# Designing a nanobody against a Margulisiibacteriota transcriptional regulator

The target is a transcriptional regulator, or possibly one domain of it, from an unclassified Candidatus Margulisiibacteriota bacterium. The binder is a 124-residue nanobody, numbered sequentially along its chain.

Target sequence: MVISKKNIRIAEVIKALGHAVRFQILAELLKVENDCNVSTIQKILKVPQSALSQHLTLLKNKGFLNSRSYGVERYYFIKDAKIKTYIRNLLAS

Starting nanobody: QVQLVESGGGLVQAGGSLRLSCAASERIDSRYDVGWFRQAPGKEREFVAAILIVFDYTDYADSVKGRFTISRDNNKNTISLQMNSLKPEDTAVYYCAANRGRPGYSYRRGYDHWGQGTQVTVSS

The predicted pose of the binder on its target:
Amino acid sequence: MVISKKNIRIAEVIKALGHAVRFQILAELLKVENDCNVSTIQKILKVPQSALSQHLTLLKNKGFLNSRSYGVERYYFIKDAKIKTYIRNLLAS
Amino acid sequence: QVQLVESGGGLVQAGGSLRLSCAASERIDSRYDVGWFRQAPGKEREFVAAILIVFDYTDYADSVKGRFTISRDNNKNTISLQMNSLKPEDTAVYYCAANRGRPGYSYRRGYDHWGQGTQVTVSS
Repeated sequence: MVISKKNIRIAEVIKALGHAVRFQILAELLKVENDCNVSTIQKILKVPQSALSQHLTLLKNKGFLNSRSYGVERYYFIKDAKIKTYIRNLLAS
Repeated sequence: QVQLVESGGGLVQAGGSLRLSCAASERIDSRYDVGWFRQAPGKEREFVAAILIVFDYTDYADSVKGRFTISRDNNKNTISLQMNSLKPEDTAVYYCAANRGRPGYSYRRGYDHWGQGTQVTVSS
């Protein structure tokens, strides 16, 4: 029996979201229209900056977030509307 | 396009208090961040306080923490700055600023809409 590509993808999504800090990051980023810099995210969540950076990097590498730089600051946002809809649905359940 | 008007400035003795108000021409909903900035003669404009409405989060410059409080009126057209324990160093023109979110926006800088300012003078 071969594990389906769909179920592998779903498992990766659940694994990436299976951390309270990472899920909270996504929930807060749903609230913004554009992006949010790392220092603001750190302040609203009160998570140590090194741990926050690791979570943000993981979420970006897994395809949930993108980032962009303005000067020396890095800003994060949810990658696309499909991901936003998925997270909204999870929050509504 | 939002327009902002500051009020409540004046002359006060050191140790005194003032309450500044920022009236907006339209409702300031969760899409807005509102900040207070100040500029003393011969100095650069500096960040004082901000309220990030969508996050229900406030932040302050280190120089004013514990003395100043930013708040949002229940009618949501007014943002206030309560300034306690005023020092001569707080003497400046105080500006209200607002932004409805932009790519690369930071609540400590990069605001699009500014009021004309209100003078605060703290005498010793």

The target's site spans helix residues Glu28, Lys31, Thr40, Lys43 and Ile44, the loop from Val32 to Asn37, and strand residues Tyr70 and Tyr75.

All structures and outcomes here are computed predictions, not laboratory measurements. Every replacement is in the nanobody, and each candidate is built from and compared with the reference, the best design so far.

## 1. Phe55Tyr/Arg102Lys

Phe55, in CDR2, rests against target Glu28, Lys31, Val32, Cys36 and Ile44, while Arg102, in CDR3, grazes target Asn34 and Asp35. Is Phe55Tyr/Arg102Lys a good idea or a bad one?

A bad one: predicted binding drops sharply, and no reliable pose emerges. A hydroxyl may suit this largely nonpolar patch poorly, but either replacement could be responsible.

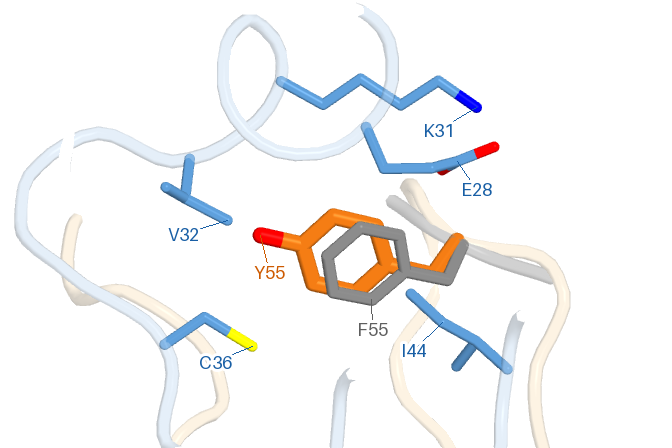
Phe55Tyr overlaid on the reference pose near target Glu28, Lys31, Val32, Cys36 and Ile44, with the old side chain gray, the new one orange and target residues blue. The close-ups each come from a single predicted structure, whose polar contacts are dashed; some don't hold up in repeat predictions, and the text doesn't count them.

## 2. Arg100Asn

Arg100, in CDR3, has no lasting contact with the target. Does Arg100Asn make the nanobody bind better?

No, it is predicted to bind far worse, with no dependable placement. The contacts do not explain this; perhaps arginine supports the loop's shape.

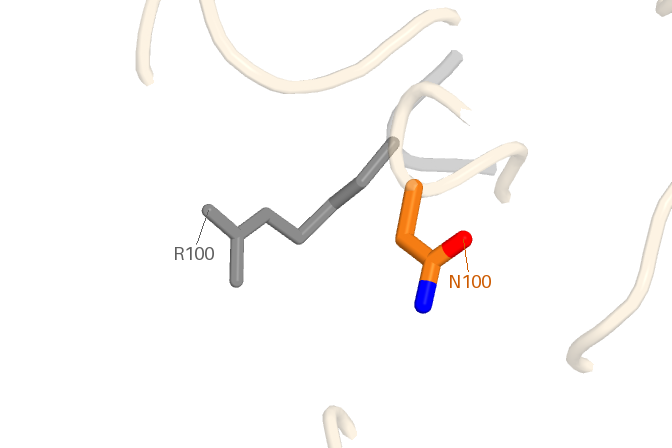
Arg100Asn overlaid on the reference pose, with no target residue near enough to draw.

## 3. Phe55Leu

Phe55 covers the patch around target Val32, Cys36 and Ile44. Does Phe55Leu cost anything in binding?

Yes, predicted binding falls steeply and the pose becomes uncertain. Leucine is hydrophobic too, so the ring's size and flat shape probably matter.

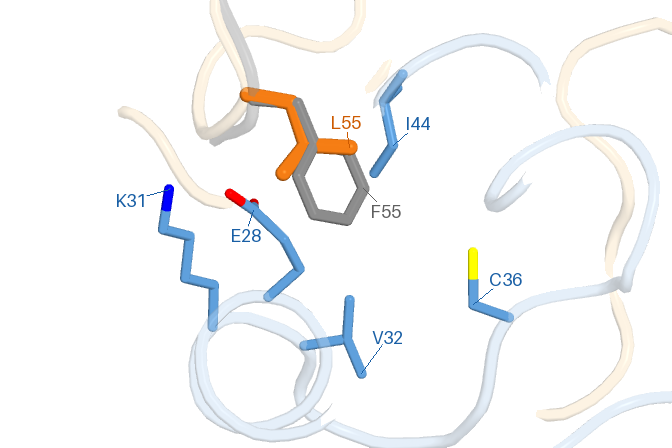
Phe55Leu overlaid on the reference pose near target Val32, Cys36 and Ile44.

## 4. Arg31Gln/Val54Ala

Arg31, in CDR1, just reaches target Glu33, and Val54, in CDR2, leans on target Lys31. Is binding diminished in Arg31Gln/Val54Ala?

No, predicted binding is greatly enhanced, and this candidate becomes the reference. Gln31 hydrogen-bonds to the backbone of target Lys31 and Glu33 and nestles against Val32 and Glu33. Ala54 keeps the Lys31 contact, and the nanobody's Arg100 gains a salt bridge with Glu33. Glutamine's amide plausibly suits the exposed backbone, though the two replacements are not tested separately.

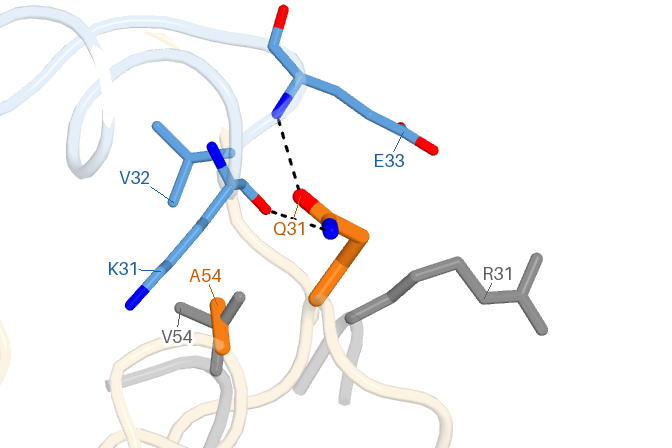
Arg31Gln/Val54Ala beside target Lys31, Val32 and Glu33.

## 5. Tyr57His/Arg109Lys

Tyr57, in CDR2, lies against target Lys43 and Ile44, and Arg109, in CDR3, forms a salt bridge with target Glu73. Is Tyr57His/Arg109Lys a good move or a bad one?

A bad one: modelled binding drops heavily, leaving no trustworthy pose. Histidine offers less nonpolar surface and lysine less reach, and either could matter.

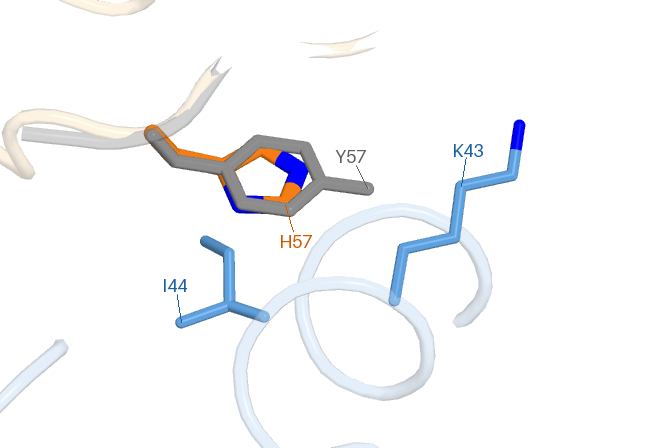
Tyr57His overlaid on the reference pose near target Lys43 and Ile44.

## 6. Tyr57Phe/Ser106Pro

Tyr57 contacts target Lys43 and Ile44, while Ser106, in CDR3, brushes target Asn37 and Tyr75. Does Tyr57Phe/Ser106Pro improve binding?

No, predicted binding is worse. Phe57 keeps both partners, but Pro106 has no consistent contact. The nanobody's Asp59–Lys43 salt bridge goes, as do its Pro103 contact with Asn34 and Gly104 bond to Asp35. Its Arg102 now pairs with target Asp35 but nears the like-charged Arg68. Proline may be reshaping CDR3.

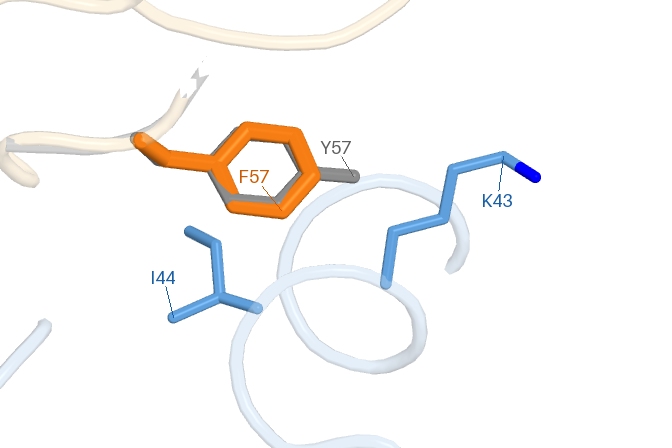
Tyr57Phe beside target Lys43 and Ile44.

## 7. Tyr57Phe/Tyr107Arg

Tyr57 sits on target Lys43 and Ile44; Tyr107, in CDR3, rests on target Thr40 and hydrogen-bonds to Lys43. Does Tyr57Phe/Tyr107Arg carry a cost?

Yes, some predicted binding is lost. Phe57 again keeps its contacts, but Arg107 puts a positive charge near Lys43, a likely source of repulsion. The pose moves, Arg102 again meets target Asp35 and Arg68, and Pro103 and Gly104 lose their hold on the target.

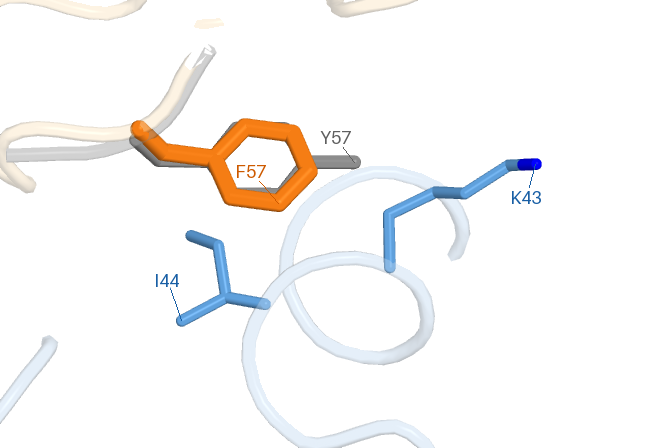
Tyr57Phe next to target Lys43 and Ile44.

## 8. Gln31Lys/Ala54Tyr

Gln31 bonds to the backbone of target Lys31 and Glu33, and Ala54 touches Lys31. Is binding diminished in Gln31Lys/Ala54Tyr?

Yes, predicted binding is greatly diminished, with no convincing placement. Lysine cannot reproduce an amide's hydrogen bonding, and tyrosine may crowd the target; their effects cannot be separated.

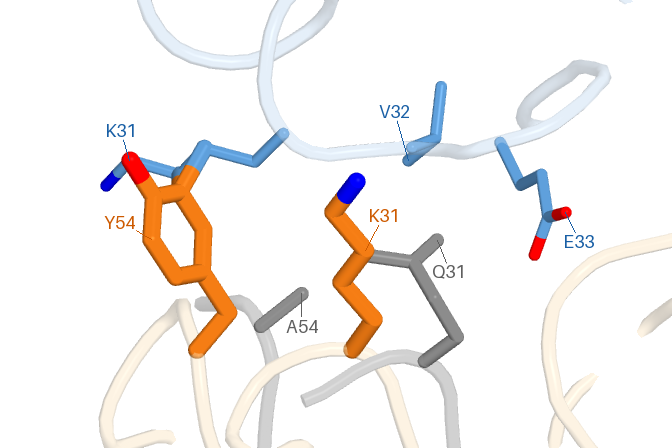
Gln31Lys/Ala54Tyr near target Lys31, Val32 and Glu33.

## 9. Gln31His/Tyr107Trp

Gln31 grips the backbone of target Lys31 and Glu33, while Tyr107 engages target Thr40 and Lys43. Is Gln31His/Tyr107Trp a good idea or a bad one?

A bad one: expected binding drops sharply. His31 merely rests against Glu33, and Trp107 finds no stable partner. In the altered pose, Pro103 and Gly104 disengage, while Arg102 lies by target Asp35, Arg68 and Tyr75. Lost hydrogen bonds at either replaced position could contribute.

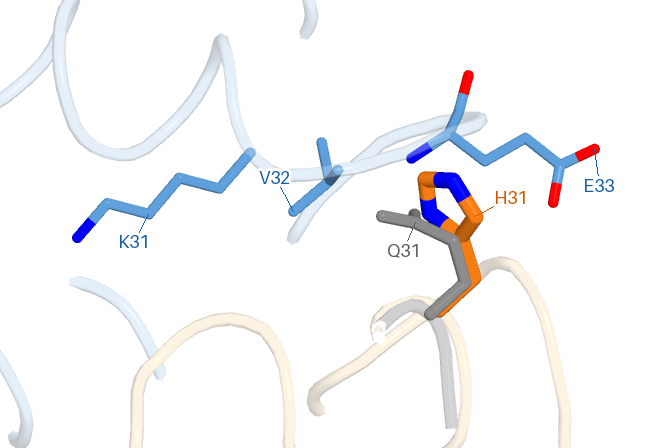
Gln31His beside target Lys31, Val32 and Glu33.

## 10. Gly104Glu/Tyr107Arg

The backbone of Gly104, in CDR3, hydrogen-bonds to target Asp35 and Tyr75, and Tyr107 meets target Thr40 and Lys43. Does Gly104Glu/Tyr107Arg strengthen binding?

No, predicted binding is far worse. Neither new residue holds a contact, the nanobody shifts, and its Gly101 loses a backbone bond to target Asn34. Glutamate may be too bulky here or repelled by Asp35, though Arg107 could also be responsible.

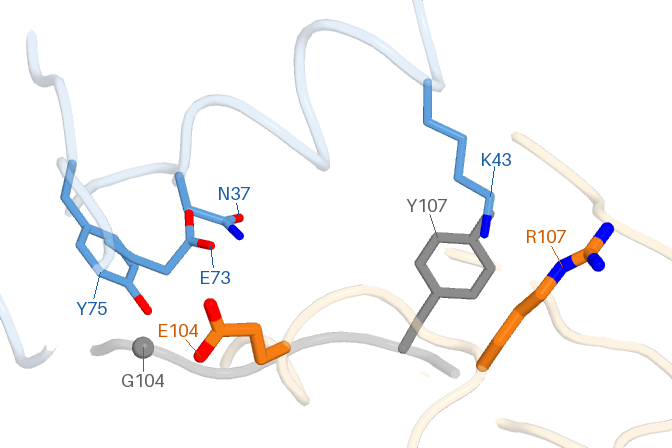
Gly104Glu/Tyr107Arg near target Asn37, Lys43, Glu73 and Tyr75, with the old binder overlaid on the new pose.

## 11. Phe55Lys

Phe55 presses on target Glu28, Val32, Cys36 and Ile44. Does Phe55Lys cost any binding?

Yes, a great deal in the prediction, and no credible pose remains. Even with Glu28 nearby, a flexible, charged chain seems a poor substitute for the ring.

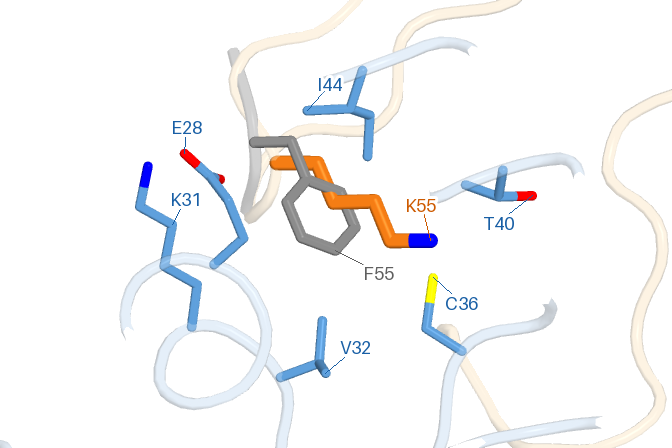
Phe55Lys overlaid on the reference pose near target Glu28, Val32, Cys36 and Ile44.

## 12. Phe55Asn/Arg109His

Phe55 covers the target's Val32, Cys36 and Ile44 patch, and Arg109 pairs with target Glu73. Is binding diminished in Phe55Asn/Arg109His?

Yes, computed binding is severely diminished and the placement is unresolved. Losing the ring may be enough, although mostly uncharged histidine is also a poor salt-bridge partner.

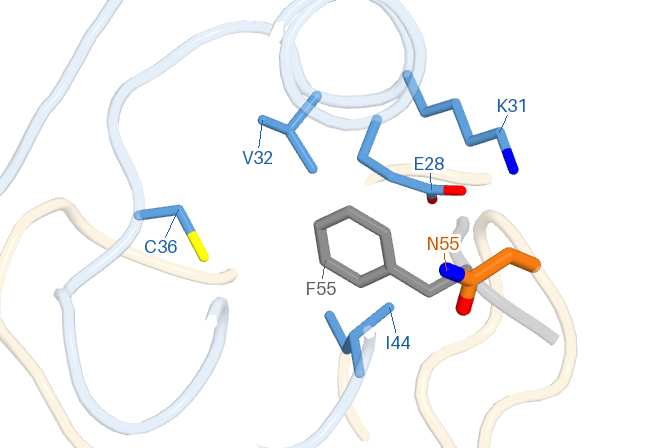
Phe55Asn overlaid on the reference pose near target Val32, Cys36 and Ile44.

## 13. Gly101Arg

Gly101, in CDR3, hydrogen-bonds through its backbone to target Asn34. Is Gly101Arg a good idea or a bad one?

A good one: predicted affinity rises, making this the reference. Arg101 lies along target Val32 and bonds to the backbone of Asp35. Its long chain and hydrogen-donating tip appear to serve both nonpolar and polar parts of this loop.

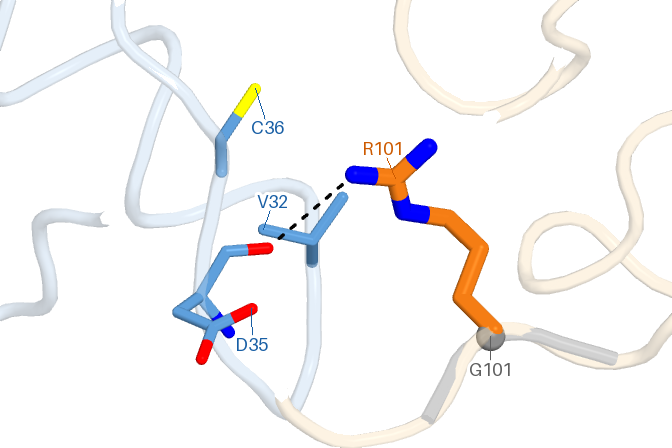
Gly101Arg beside target Val32, Asp35 and Cys36.

## 14. Tyr57Phe/Tyr105Trp

Tyr57 contacts target Lys43 and Ile44, while Tyr105, in CDR3, skims target Asp35, Asn37 and Tyr75. Does Tyr57Phe/Tyr105Trp make the nanobody bind better?

Yes, predicted binding goes up, and both replacements join the reference. Phe57 preserves its contacts, and the backbone of Trp105 hydrogen-bonds to Tyr75. The larger ring may help seat CDR3, but neither replacement can be credited alone.

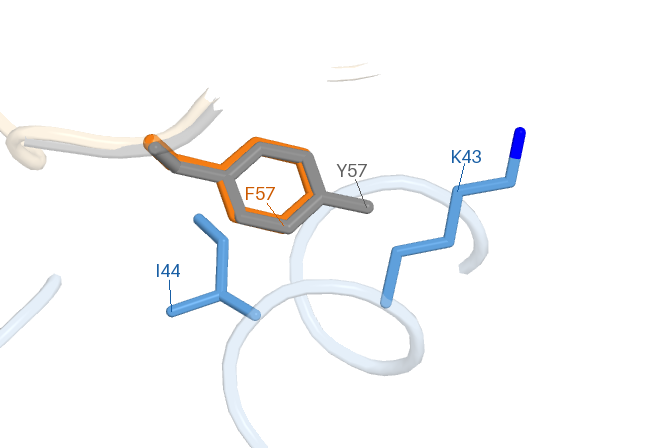
Tyr57Phe alongside target Lys43 and Ile44.

## 15. Phe55Gly

Phe55 still contacts target Glu28, Lys31, Val32, Cys36 and Ile44. Is there a cost to Phe55Gly?

Yes, a large predicted loss, with no settled pose. Removing the side chain presumably uncovers the patch, and the improvements elsewhere do not compensate.

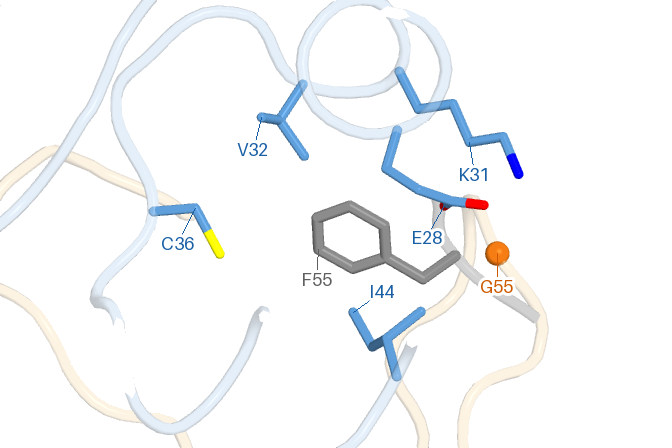
Phe55Gly overlaid on the reference pose near target Val32, Cys36 and Ile44.

## 16. Ser106Asn

Ser106 lightly touches target Asn37 and Tyr75. Is binding diminished in Ser106Asn?

No, predicted binding is about the same, so the reference stands. Asn106 gains a hydrogen bond to target Glu73 while Tyr107 loses its bond to target Lys43, and the two may cancel.

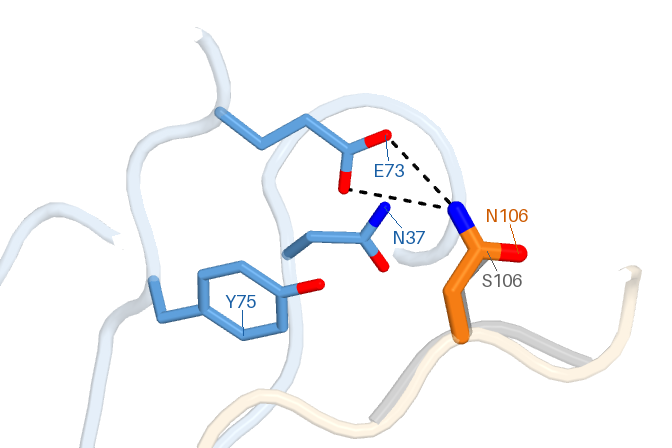
Ser106Asn beside target Asn37, Glu73 and Tyr75.

## 17. Phe55Leu/Gly104Pro

Phe55 fills the patch around target Cys36, and Gly104 bonds to target Asp35 and Tyr75. Is Phe55Leu/Gly104Pro a good move or a bad one?

A bad one: predicted binding plunges. Leu55 keeps the ring's partners except Cys36. Pro104, which lacks a backbone NH, gives up the hydrogen bonds and rests on target Tyr70. Arg101 trades its Asp35 bond for one to Asn34, and Tyr107 leaves Thr40. Both replacements plausibly contribute.

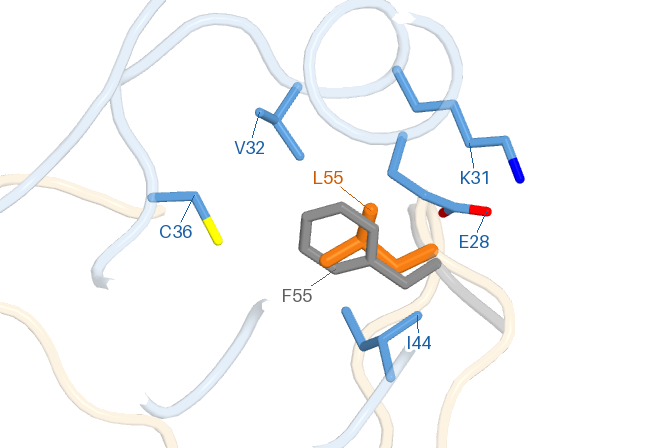
Phe55Leu beside target Glu28, Lys31, Val32, Cys36 and Ile44.

## 18. Arg101Gly

Arg101 contacts target Val32 and the backbone of Asp35. Does Arg101Gly improve binding?

No, modelled binding is worse. Gly101 recovers its backbone bond to target Asn34, but the arginine's contacts vanish, along with Trp105's bond to target Tyr75. This suggests arginine also helps position the rest of CDR3.

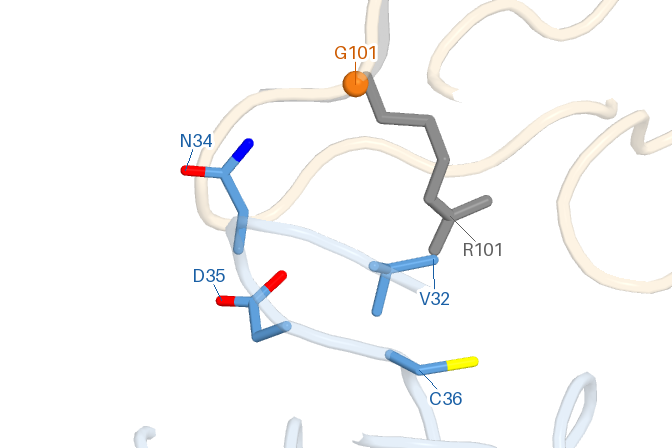
Arg101Gly beside target Val32, Asn34, Asp35 and Cys36.

## 19. Pro103Ser/Arg108Lys

In CDR3, Pro103 rests on target Asn34, and Arg108 sits near the similarly charged target Lys43. Does Pro103Ser/Arg108Lys cost anything?

No, predicted binding roughly holds, and the reference is unchanged. Ser103 touches target Tyr70 instead, and Lys108 remains a positive charge beside Lys43. Both positions seem tolerant, at least of this pairing.

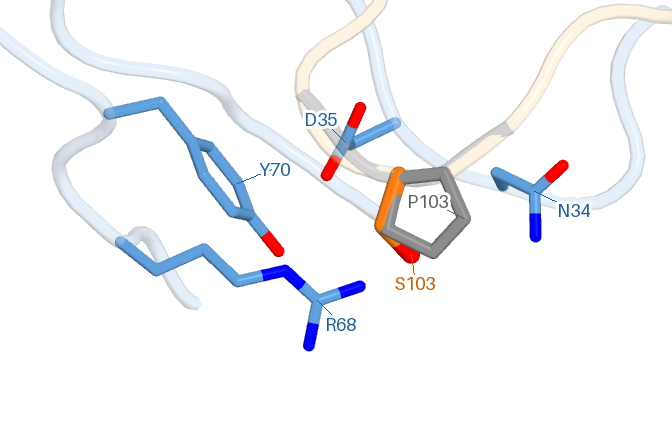
Pro103Ser beside target Asn34, Asp35, Arg68 and Tyr70.

## What this target wants from a binder

The best design is candidate 14, carrying Arg31Gln/Val54Ala/Tyr57Phe/Gly101Arg/Tyr105Trp. It is predicted to bind far better than the start, with a confidently modelled interface.

Final nanobody: QVQLVESGGGLVQAGGSLRLSCAASERIDSQYDVGWFRQAPGKEREFVAAILIAFDFTDYADSVKGRFTISRDNNKNTISLQMNSLKPEDTAVYYCAANRRRPGWSYRRGYDHWGQGTQVTVSS

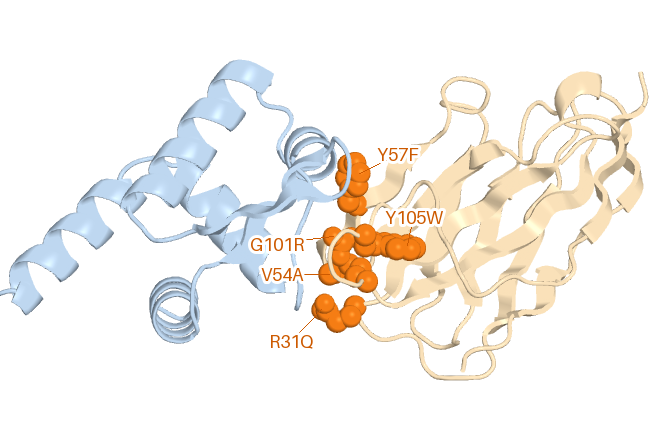
The final complex, with the target pale blue, the nanobody pale orange and side chains that differ from the start as orange spheres.

In CDR2, the predictions favor phenylalanine at 55, over target Val32, Cys36 and Ile44; every candidate replacing it fares far worse. The best design also has a small residue at 54, an aromatic ring at 57 against target Lys43 and Ile44, and Asp59 paired with Lys43.

Along the target's loop, they favor Gln31 bonding to backbone, Arg100 pairing with Glu33, and Arg101 reaching Val32 and Asp35. Further along CDR3, they favor Gly104 and Trp105, whose backbones engage target Tyr75, and Tyr107 against Thr40 and Lys43. Positions 103, 106 and 108 appear to allow modest changes.

The predictions argue against losing Phe55 or Arg100 or returning 101 to glycine. With less certainty, because these replacements come in pairs, they also disfavor bulk at 54, histidine at 57, proline at 106, and giving up Gln31, Gly104, Tyr107 or Arg109.